# Editing a minibinder against a DUF5675 domain-containing protein

Target, a DUF5675 domain-containing protein: MSKIILKTIKQPDCTLGVMTIEGSDFRCFTLELPDKGNASNVSCIPAGTYEYFKRVSNVNGNVIELRNVVGRKYVQVHTGNFTSDILGCILVGKTIADINSDGIPDVTSSGNTMKALLPILDDEGTITIERI

Starting binder: SNYMDVDGYLKYVTPEQAIIIIIDIYKAQKGSKSAYKNALDMLEKALKRTKDPEKRRKLEEAIKKLKEMYQKKINQ

This is the structural model for those sequences.
């Protein structure tokens, strides 16, 4: 089963990271909400190891969804560019930039990044999130 | 092209280094000289310890693009 490793660093208005997959040379950047103690809709989720499964979301298309995130539902790794697009999910991208000029880091090429990520992953596996 | 692309240098440093470098490149794009110098220093150190010719080429390209980006920013 696939093992995803997500290493992150806290920023004032977001959380930035690098995603890797055990046994693959795949790498991407990630973007999450800032750490606000797992408060719903405003915080990234707690560090730890979560089971994931692949699913199709009507809104986000092909995604992976995390199981048993305490106090949260529908936490996904999916396409998107901005922290304003998410309520606790993890966005993936090829680069970091301020593309909407709001002073908060964004990710780019998120759709292409998801298209590269999903074929590498098994239908179920784990994601381990580290807050450095 | 984009010097911060994951296919450029991300595979040739540790994940922890890549996060720090991308944060500093982002701040350098906003005009921070200290972030520019730190990103440059980290990439140059990675290049110094890298022997594989293709990896060296990717790091050299990233360094060149970072210098060009910052010079353009401060000349605005």

All structures and binding outcomes described here were predicted by computation, and none was measured.

## Step 1: Ala18→Ile

Binder Ala18, in the first helix, only grazed target Val18 and Phe29. Replacing it with isoleucine was predicted to destabilize the complex severely. No reliable bound arrangement emerged, so the new contacts were unknown, but a branched side chain probably needed more room than this spot offered.

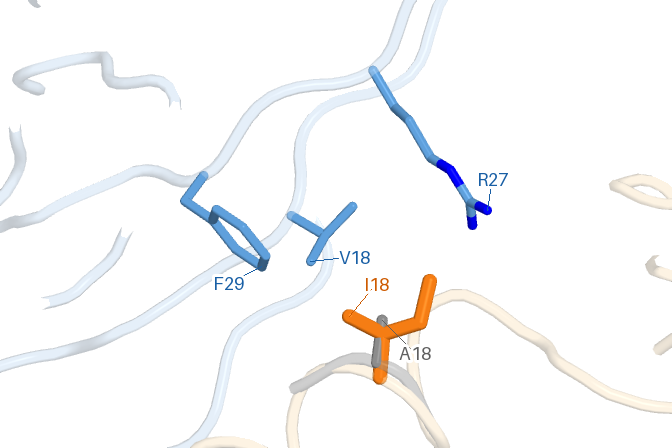
Ala18→Ile beside target Val18, Arg27 and Phe29, with the old side chain in gray, the new one in orange and target residues in blue. In every panel, a dashed line is a polar contact in that particular model; the text counts only contacts that most of the models share.

## Step 2: Pro15→Ile

Binder Pro15, early in the first helix, rested against target Val18. Isoleucine gave a large predicted loss, and proline stayed. Again the binder could not be placed reliably. Proline restricts the backbone and often suits the start of a helix, so its rigidity may have mattered along with its compact shape.

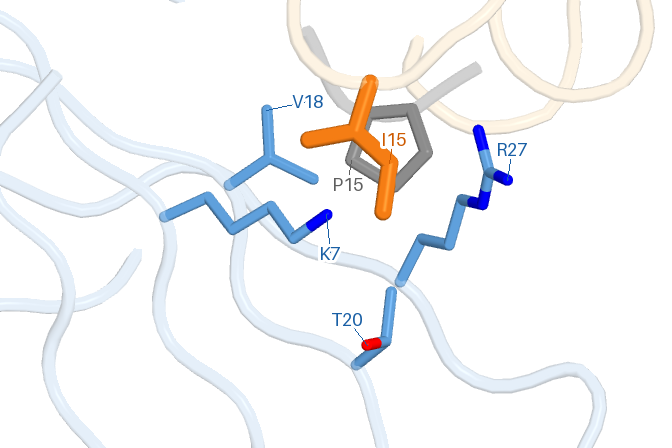
Pro15→Ile with target Lys7, Val18, Thr20 and Arg27.

## Step 3: Asp7→Asn

Asp7, in the binder's opening loop, made only glancing contact with target Lys94. The asparagine variant was inferior by the score and was dropped. Asn7 brushed target Arg27 instead, while binder Ile19 shifted from target Lys7 to Leu16. Removing a negative charge near a lysine plausibly cost some electrostatic attraction.

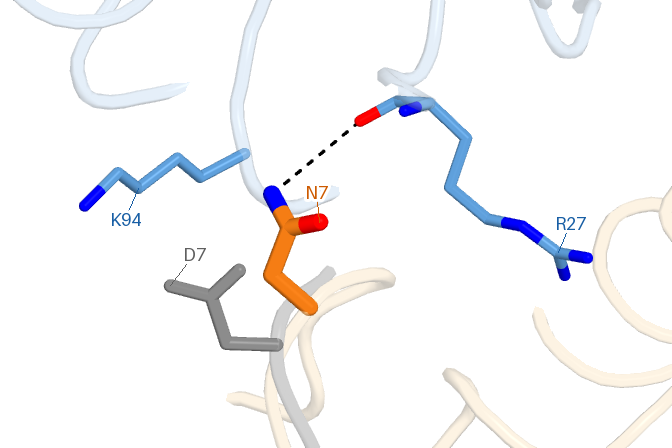
Asp7→Asn with target Arg27 and Lys94.

## Step 4: Ala18→Ser

Serine added a hydroxyl to binder Ala18, which lay just within reach of target Val18 and Phe29. The edit was predicted to stabilize the complex and entered the working design. Ser18 settled against target Phe29, and binder Ile19 gained target Leu16 and Phe29 while leaving Lys7. Serine may have been just large enough to fill the gap without prying the surfaces apart.

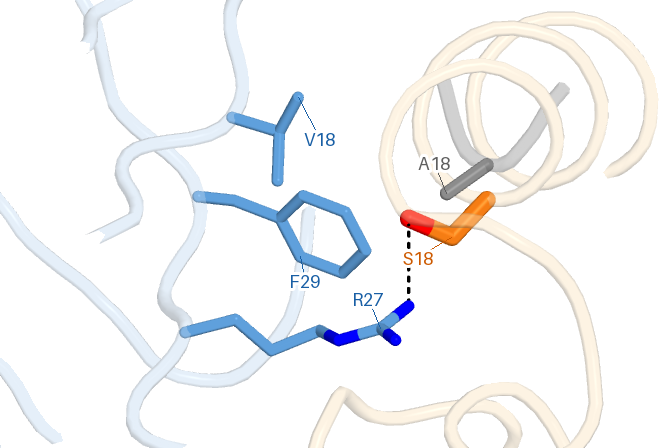
Ala18→Ser near target Val18, Arg27 and Phe29.

## Step 5: Ser18→Asn

Binder Ser18, now lying against target Phe29, became asparagine. This variant was predicted to bind far more weakly, so serine remained. There was no dependable model of the complex to inspect. Since both residues are polar, the added bulk of the amide was the likelier problem.

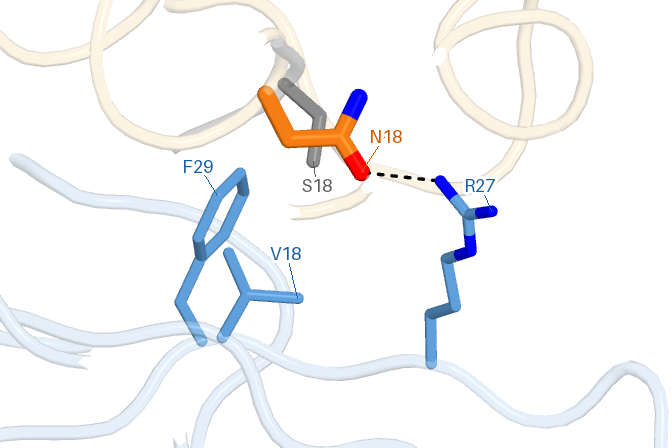
Ser18→Asn near target Val18, Arg27 and Phe29.

## Step 6: Val13→Thr

Val13, in the binder's loop, hydrogen-bonded through its backbone to target Arg27. Threonine, similar in shape but polar, was expected to hurt badly and was not kept. The backbone bond survived and binder Lys11 gained a salt bridge to target Asp25, but binder Ser18 and Ile19 both came off target Phe29. The valine may have helped position the helix indirectly.

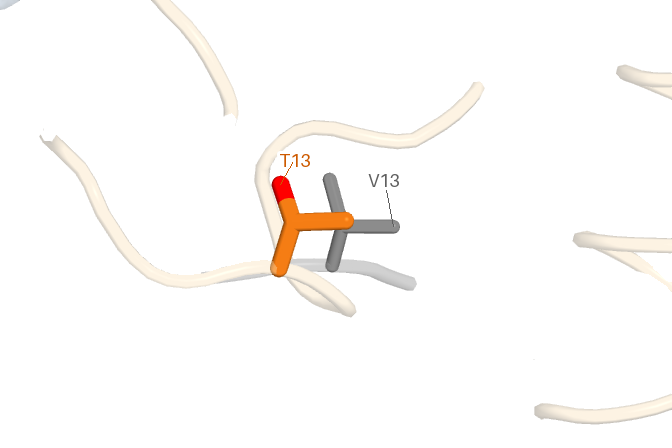
Val13→Thr, with no target residue close enough to be drawn.

## Step 7: Lys30→Asn

Binder Lys30, far along the first helix, lay against target Asp98 and formed a salt bridge with it. Asparagine brought a predicted loss, and lysine was retained. Asn30 had no lasting contact with the target, presumably because it lacked both the reach and the positive charge to engage the aspartate.

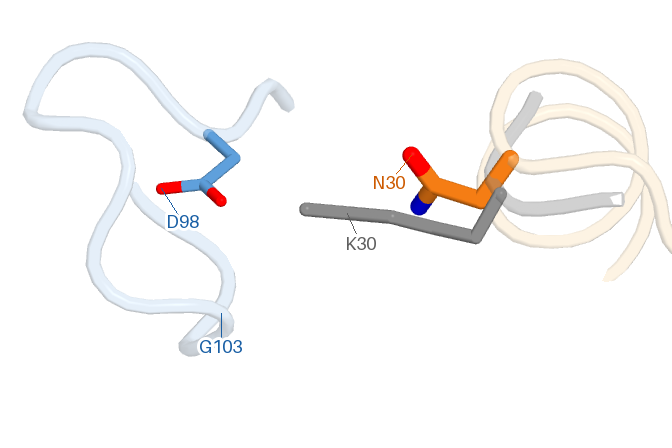
Lys30→Asn with target Asp98 and Gly103.

## Step 8: Ile22→Ala

Ile22, in the binder's first helix, touched target Phe29 and Ile96. With alanine there, the binder was predicted to bind more tightly, and it became the working design. Ala22 kept the Phe29 contact and gave up Ile96. The contacts alone did not explain the gain; perhaps isoleucine had crowded this hydrophobic patch.

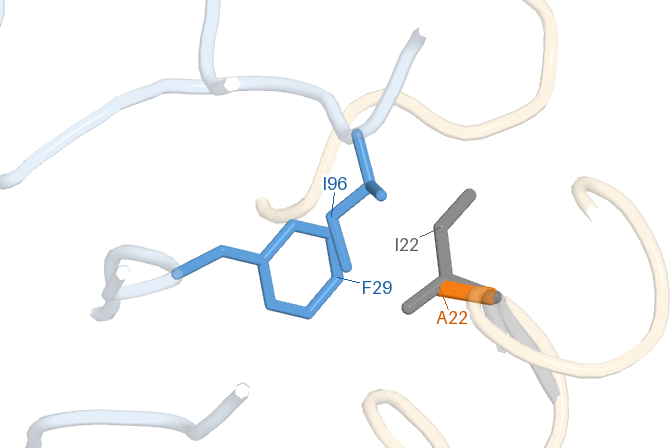
Ile22→Ala beside target Phe29 and Ile96.

## Step 9: Ser18→Asp

Aspartate replaced binder Ser18 at its contact with target Phe29. The result was far inferior by the score and was discarded. Asp18 formed a salt bridge with target Arg27, but binder Val6 lost its packing against target Arg27, Cys28 and Phe29. Accommodating a larger, charged group apparently disturbed the loop more than the ion pair could repay.

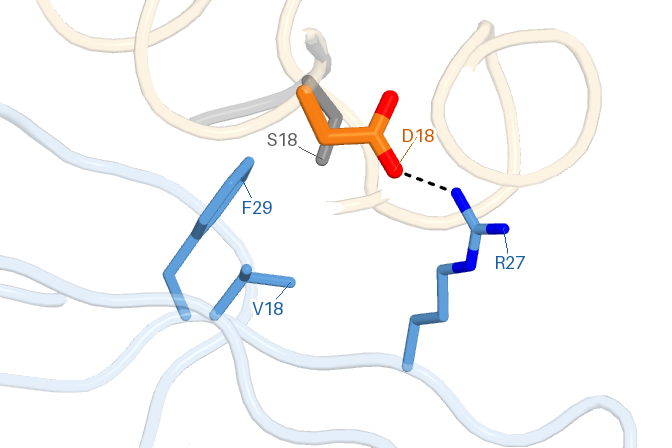
Ser18→Asp with target Val18, Arg27 and Phe29.

## Step 10: Gln29→Asp

Gln29, in the binder's first helix, had no persistent partner on the target. Changing it to aspartate produced a predicted gain, and the edit was carried forward. Asp29 also stayed clear of the target, but binder Tyr26 regained a hydrogen bond to the backbone of target Gly103, seen in the starting design. The benefit may have come indirectly, through the positioning of this part of the helix.

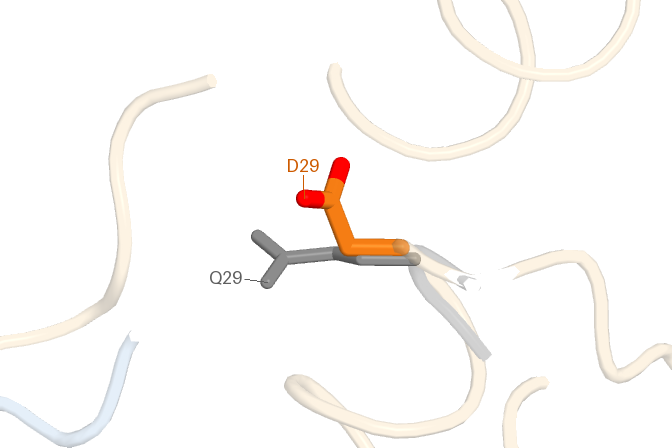
Gln29→Asp, with no target residue near enough to show.

## Step 11: Pro15→Thr

In the working design, binder Pro15 nestled against target Val18, Thr20 and Arg27. Threonine was predicted to destabilize the complex greatly and was rejected. Thr15 touched target Lys7 and Val18. Binder Leu10 and Ile19 picked up contacts, but binder Asp5 left target Thr95, Asp7 lost its salt bridge to target Lys94, and Ser18 left target Phe29. Such scattered changes suggested that proline helped set how the whole binder sat.

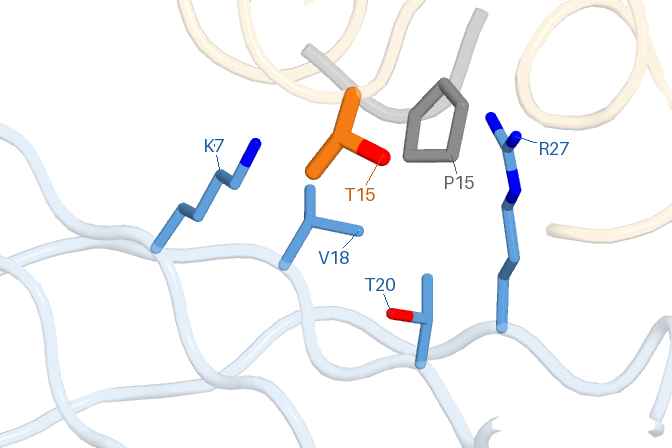
Pro15→Thr among target Lys7, Val18, Thr20 and Arg27.

## Step 12: Pro15→Met

A long, flexible methionine took the place of binder Pro15 against target Val18, Thr20 and Arg27. The predicted loss was large, leaving the working design unchanged. Met15 reached target Ile5, Lys7, Val18 and Thr20, yet binder Ser18 and Ile19 lost target Phe29, and Asp5 lost target Thr95. Broader local contact seemed to come at the expense of the helix's fit.

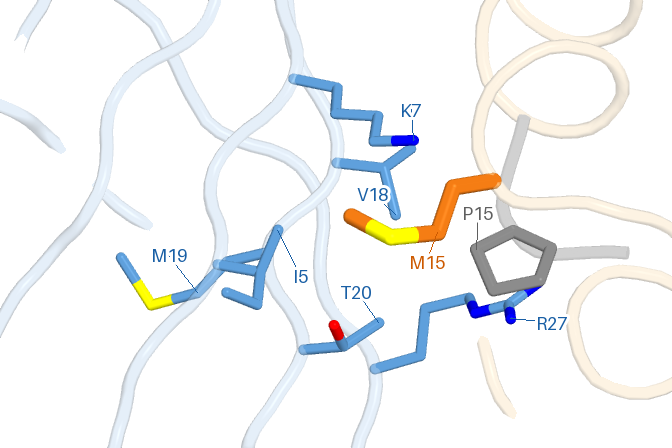
Pro15→Met among target Ile5, Lys7, Val18, Met19, Thr20 and Arg27.

## Step 13: Ala22→Val

Binder Ala22 touched only target Phe29. Enlarging it to valine was expected to hurt, so alanine stayed. Val22 recovered the contact with target Ile96, and binder Asp5 gained one with target Lys94. Both valine and isoleucine thus reached Ile96 yet trailed alanine, possibly because β-branched side chains fitted awkwardly here or favored the helix less.

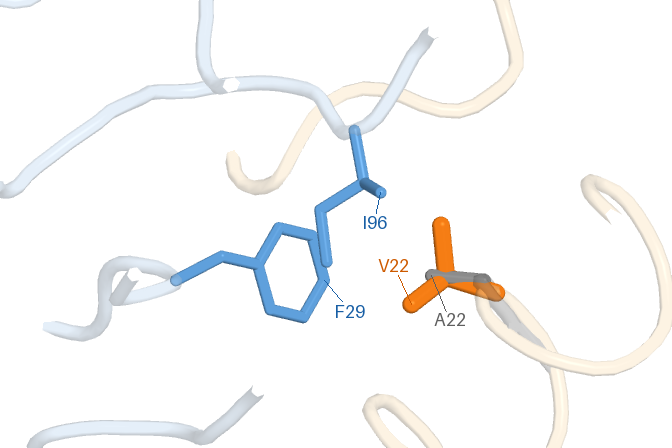
Ala22→Val beside target Phe29 and Ile96.

## Step 14: Tyr26→Arg

Tyr26, in the binder's first helix, lay across target Ile96, Ala97, Asp98 and Pro105 and hydrogen-bonded to the Gly103 backbone. The arginine variant was predicted to bind much more weakly and was set aside. Arg26 retained only Pro105. Binder Ala22 gained target Ile96, but Asp5 lost target Thr95 and Ile19 lost target Phe29. Even near an aspartate, a positive charge was apparently no substitute for the flat ring and its hydroxyl.

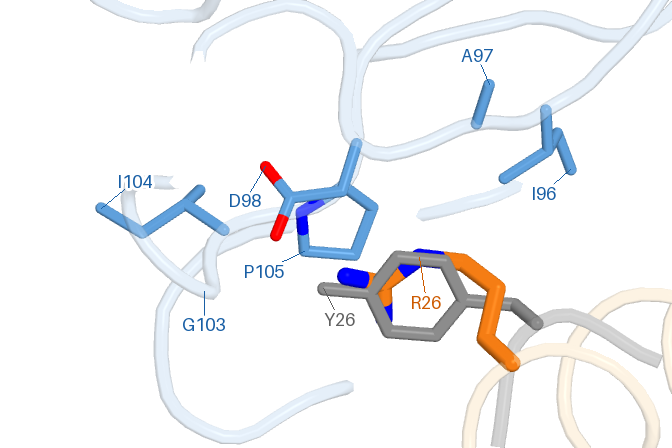
Tyr26→Arg with target Ile96, Ala97, Asp98, Gly103, Ile104 and Pro105.

## Step 15: Pro15→Tyr

Binder Pro15, seated on target Val18, Thr20 and Arg27, was exchanged for tyrosine. By the score, the variant was far inferior, and it was not adopted. Tyr15 contacted target Lys7, Thr20 and Arg27, hydrogen-bonding to the last. However, binder Glu16 no longer packed against target Lys7, Ser18 left target Phe29, and Tyr26 lost its bond to target Gly103. Losing proline's compact, rigid ring probably unseated the helix.

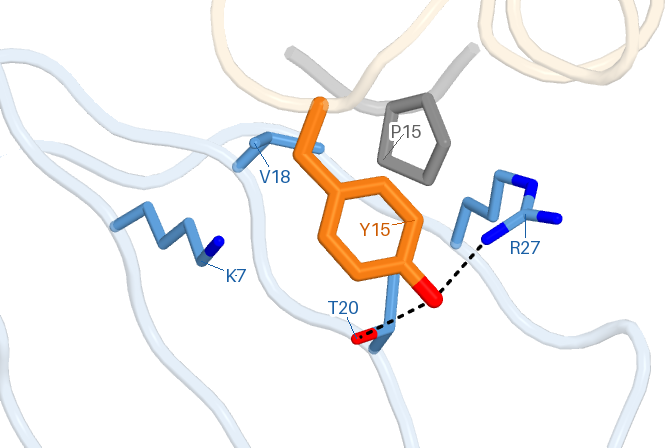
Pro15→Tyr among target Lys7, Val18, Thr20 and Arg27.

## Step 16: Tyr3→Leu

Tyr3, near the start of the binder's loop, leaned on target Thr95 and Ala97. Leucine left predicted binding about the same, and the working design kept tyrosine. Leu3 made no consistent target contact, binder Glu16 lost its packing against target Lys7, and Tyr26 lost its bond to target Gly103. The ring at position 3 therefore seemed dispensable, and the Gly103 bond was perhaps not decisive by itself.

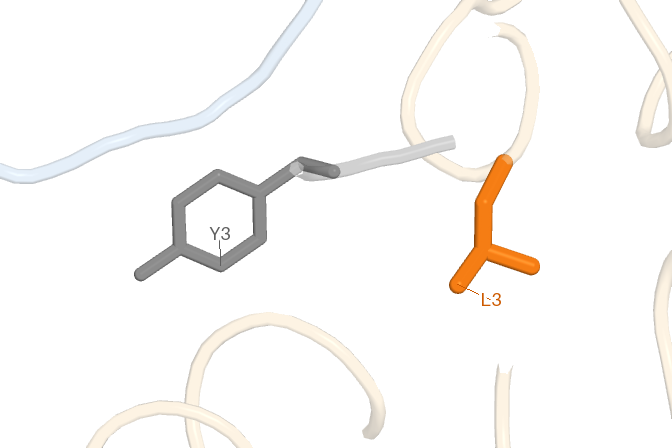
Tyr3→Leu, with the old binder laid onto the new pose and no target residue close enough to be drawn.

## Step 17: Ser18→Val

Valine was substituted for binder Ser18, next to target Phe29. It brought a large predicted loss, and serine was kept. The new side chain touched target Val18 and Phe29, but binder Leu10 came off target Phe29, Pro15 off target Val18, and Asp5 off target Thr95. The extra bulk probably acted as a wedge, making its own contacts while displacing others.

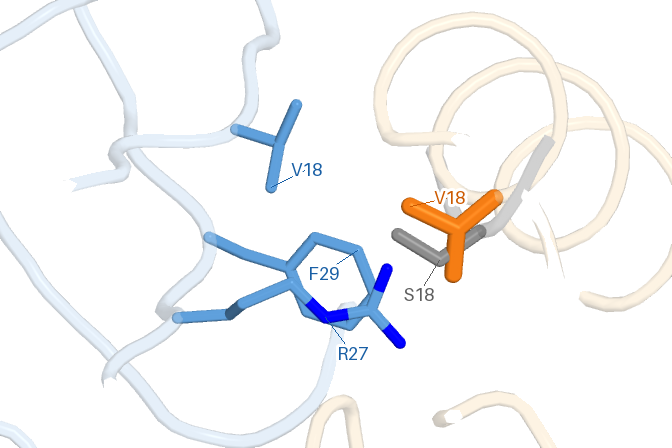
Ser18→Val near target Val18, Arg27 and Phe29.

## Step 18: Tyr3→Glu

Binder Tyr3, resting on target Thr95 and Ala97, became glutamate. The edit was predicted to destabilize the complex and was dropped. Glu3 found no stable partner on the target, while binder Asp5 gained contact with target Lys94. Because leucine had given up the same ring contacts without penalty, the negative charge was the more plausible cause.

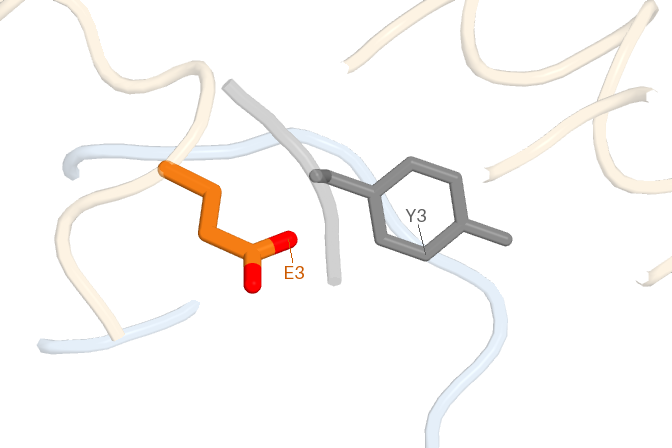
Tyr3→Glu, with the old binder overlaid on the new pose and no target residue near enough to show.

## The final design and what the target favored

The best design carried Ala18→Ser/Ile22→Ala/Gln29→Asp and was predicted to bind far more tightly than the starting binder, with a confidently modelled interface.

Final binder: SNYMDVDGYLKYVTPEQSIIIAIDIYKADKGSKSAYKNALDMLEKALKRTKDPEKRRKLEEAIKKLKEMYQKKINQ

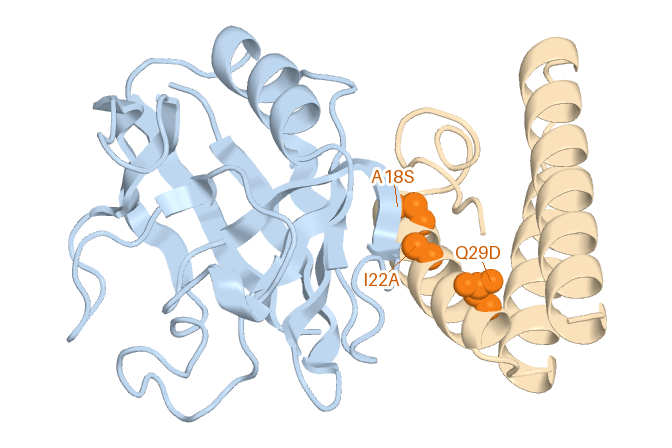
The whole final complex, with the target in pale blue, the binder in pale orange and the side chains that differ from the start as orange spheres.

The predictions favored a helix seated closely over target Phe29, with small side chains at binder positions 18 and 22, serine and alanine doing best. Beside them, binder Ile19 and Ile23 supplied hydrophobic contact with the strands around target Leu16, and Glu16 paired with target Lys7, though none of these three was edited. The preferred anchors were a rigid Pro15 against target Val18, Thr20 and Arg27, an aromatic Tyr26 by target Ile96 and Pro105, and a long, positive Lys30 at target Asp98. Binder Asp29 helped without steady contact.

In the binder's loop, Val6 bonded backbone to backbone with target Lys94, and Leu10, Lys11 and Val13 offered their backbones to target Arg27. There the predictions favored an acidic residue at position 7 and valine over threonine at 13. They argued against glutamate at 3, any tested replacement of Pro15, anything larger than serine at 18 and β-branching at 22, even when the new side chain added contacts of its own.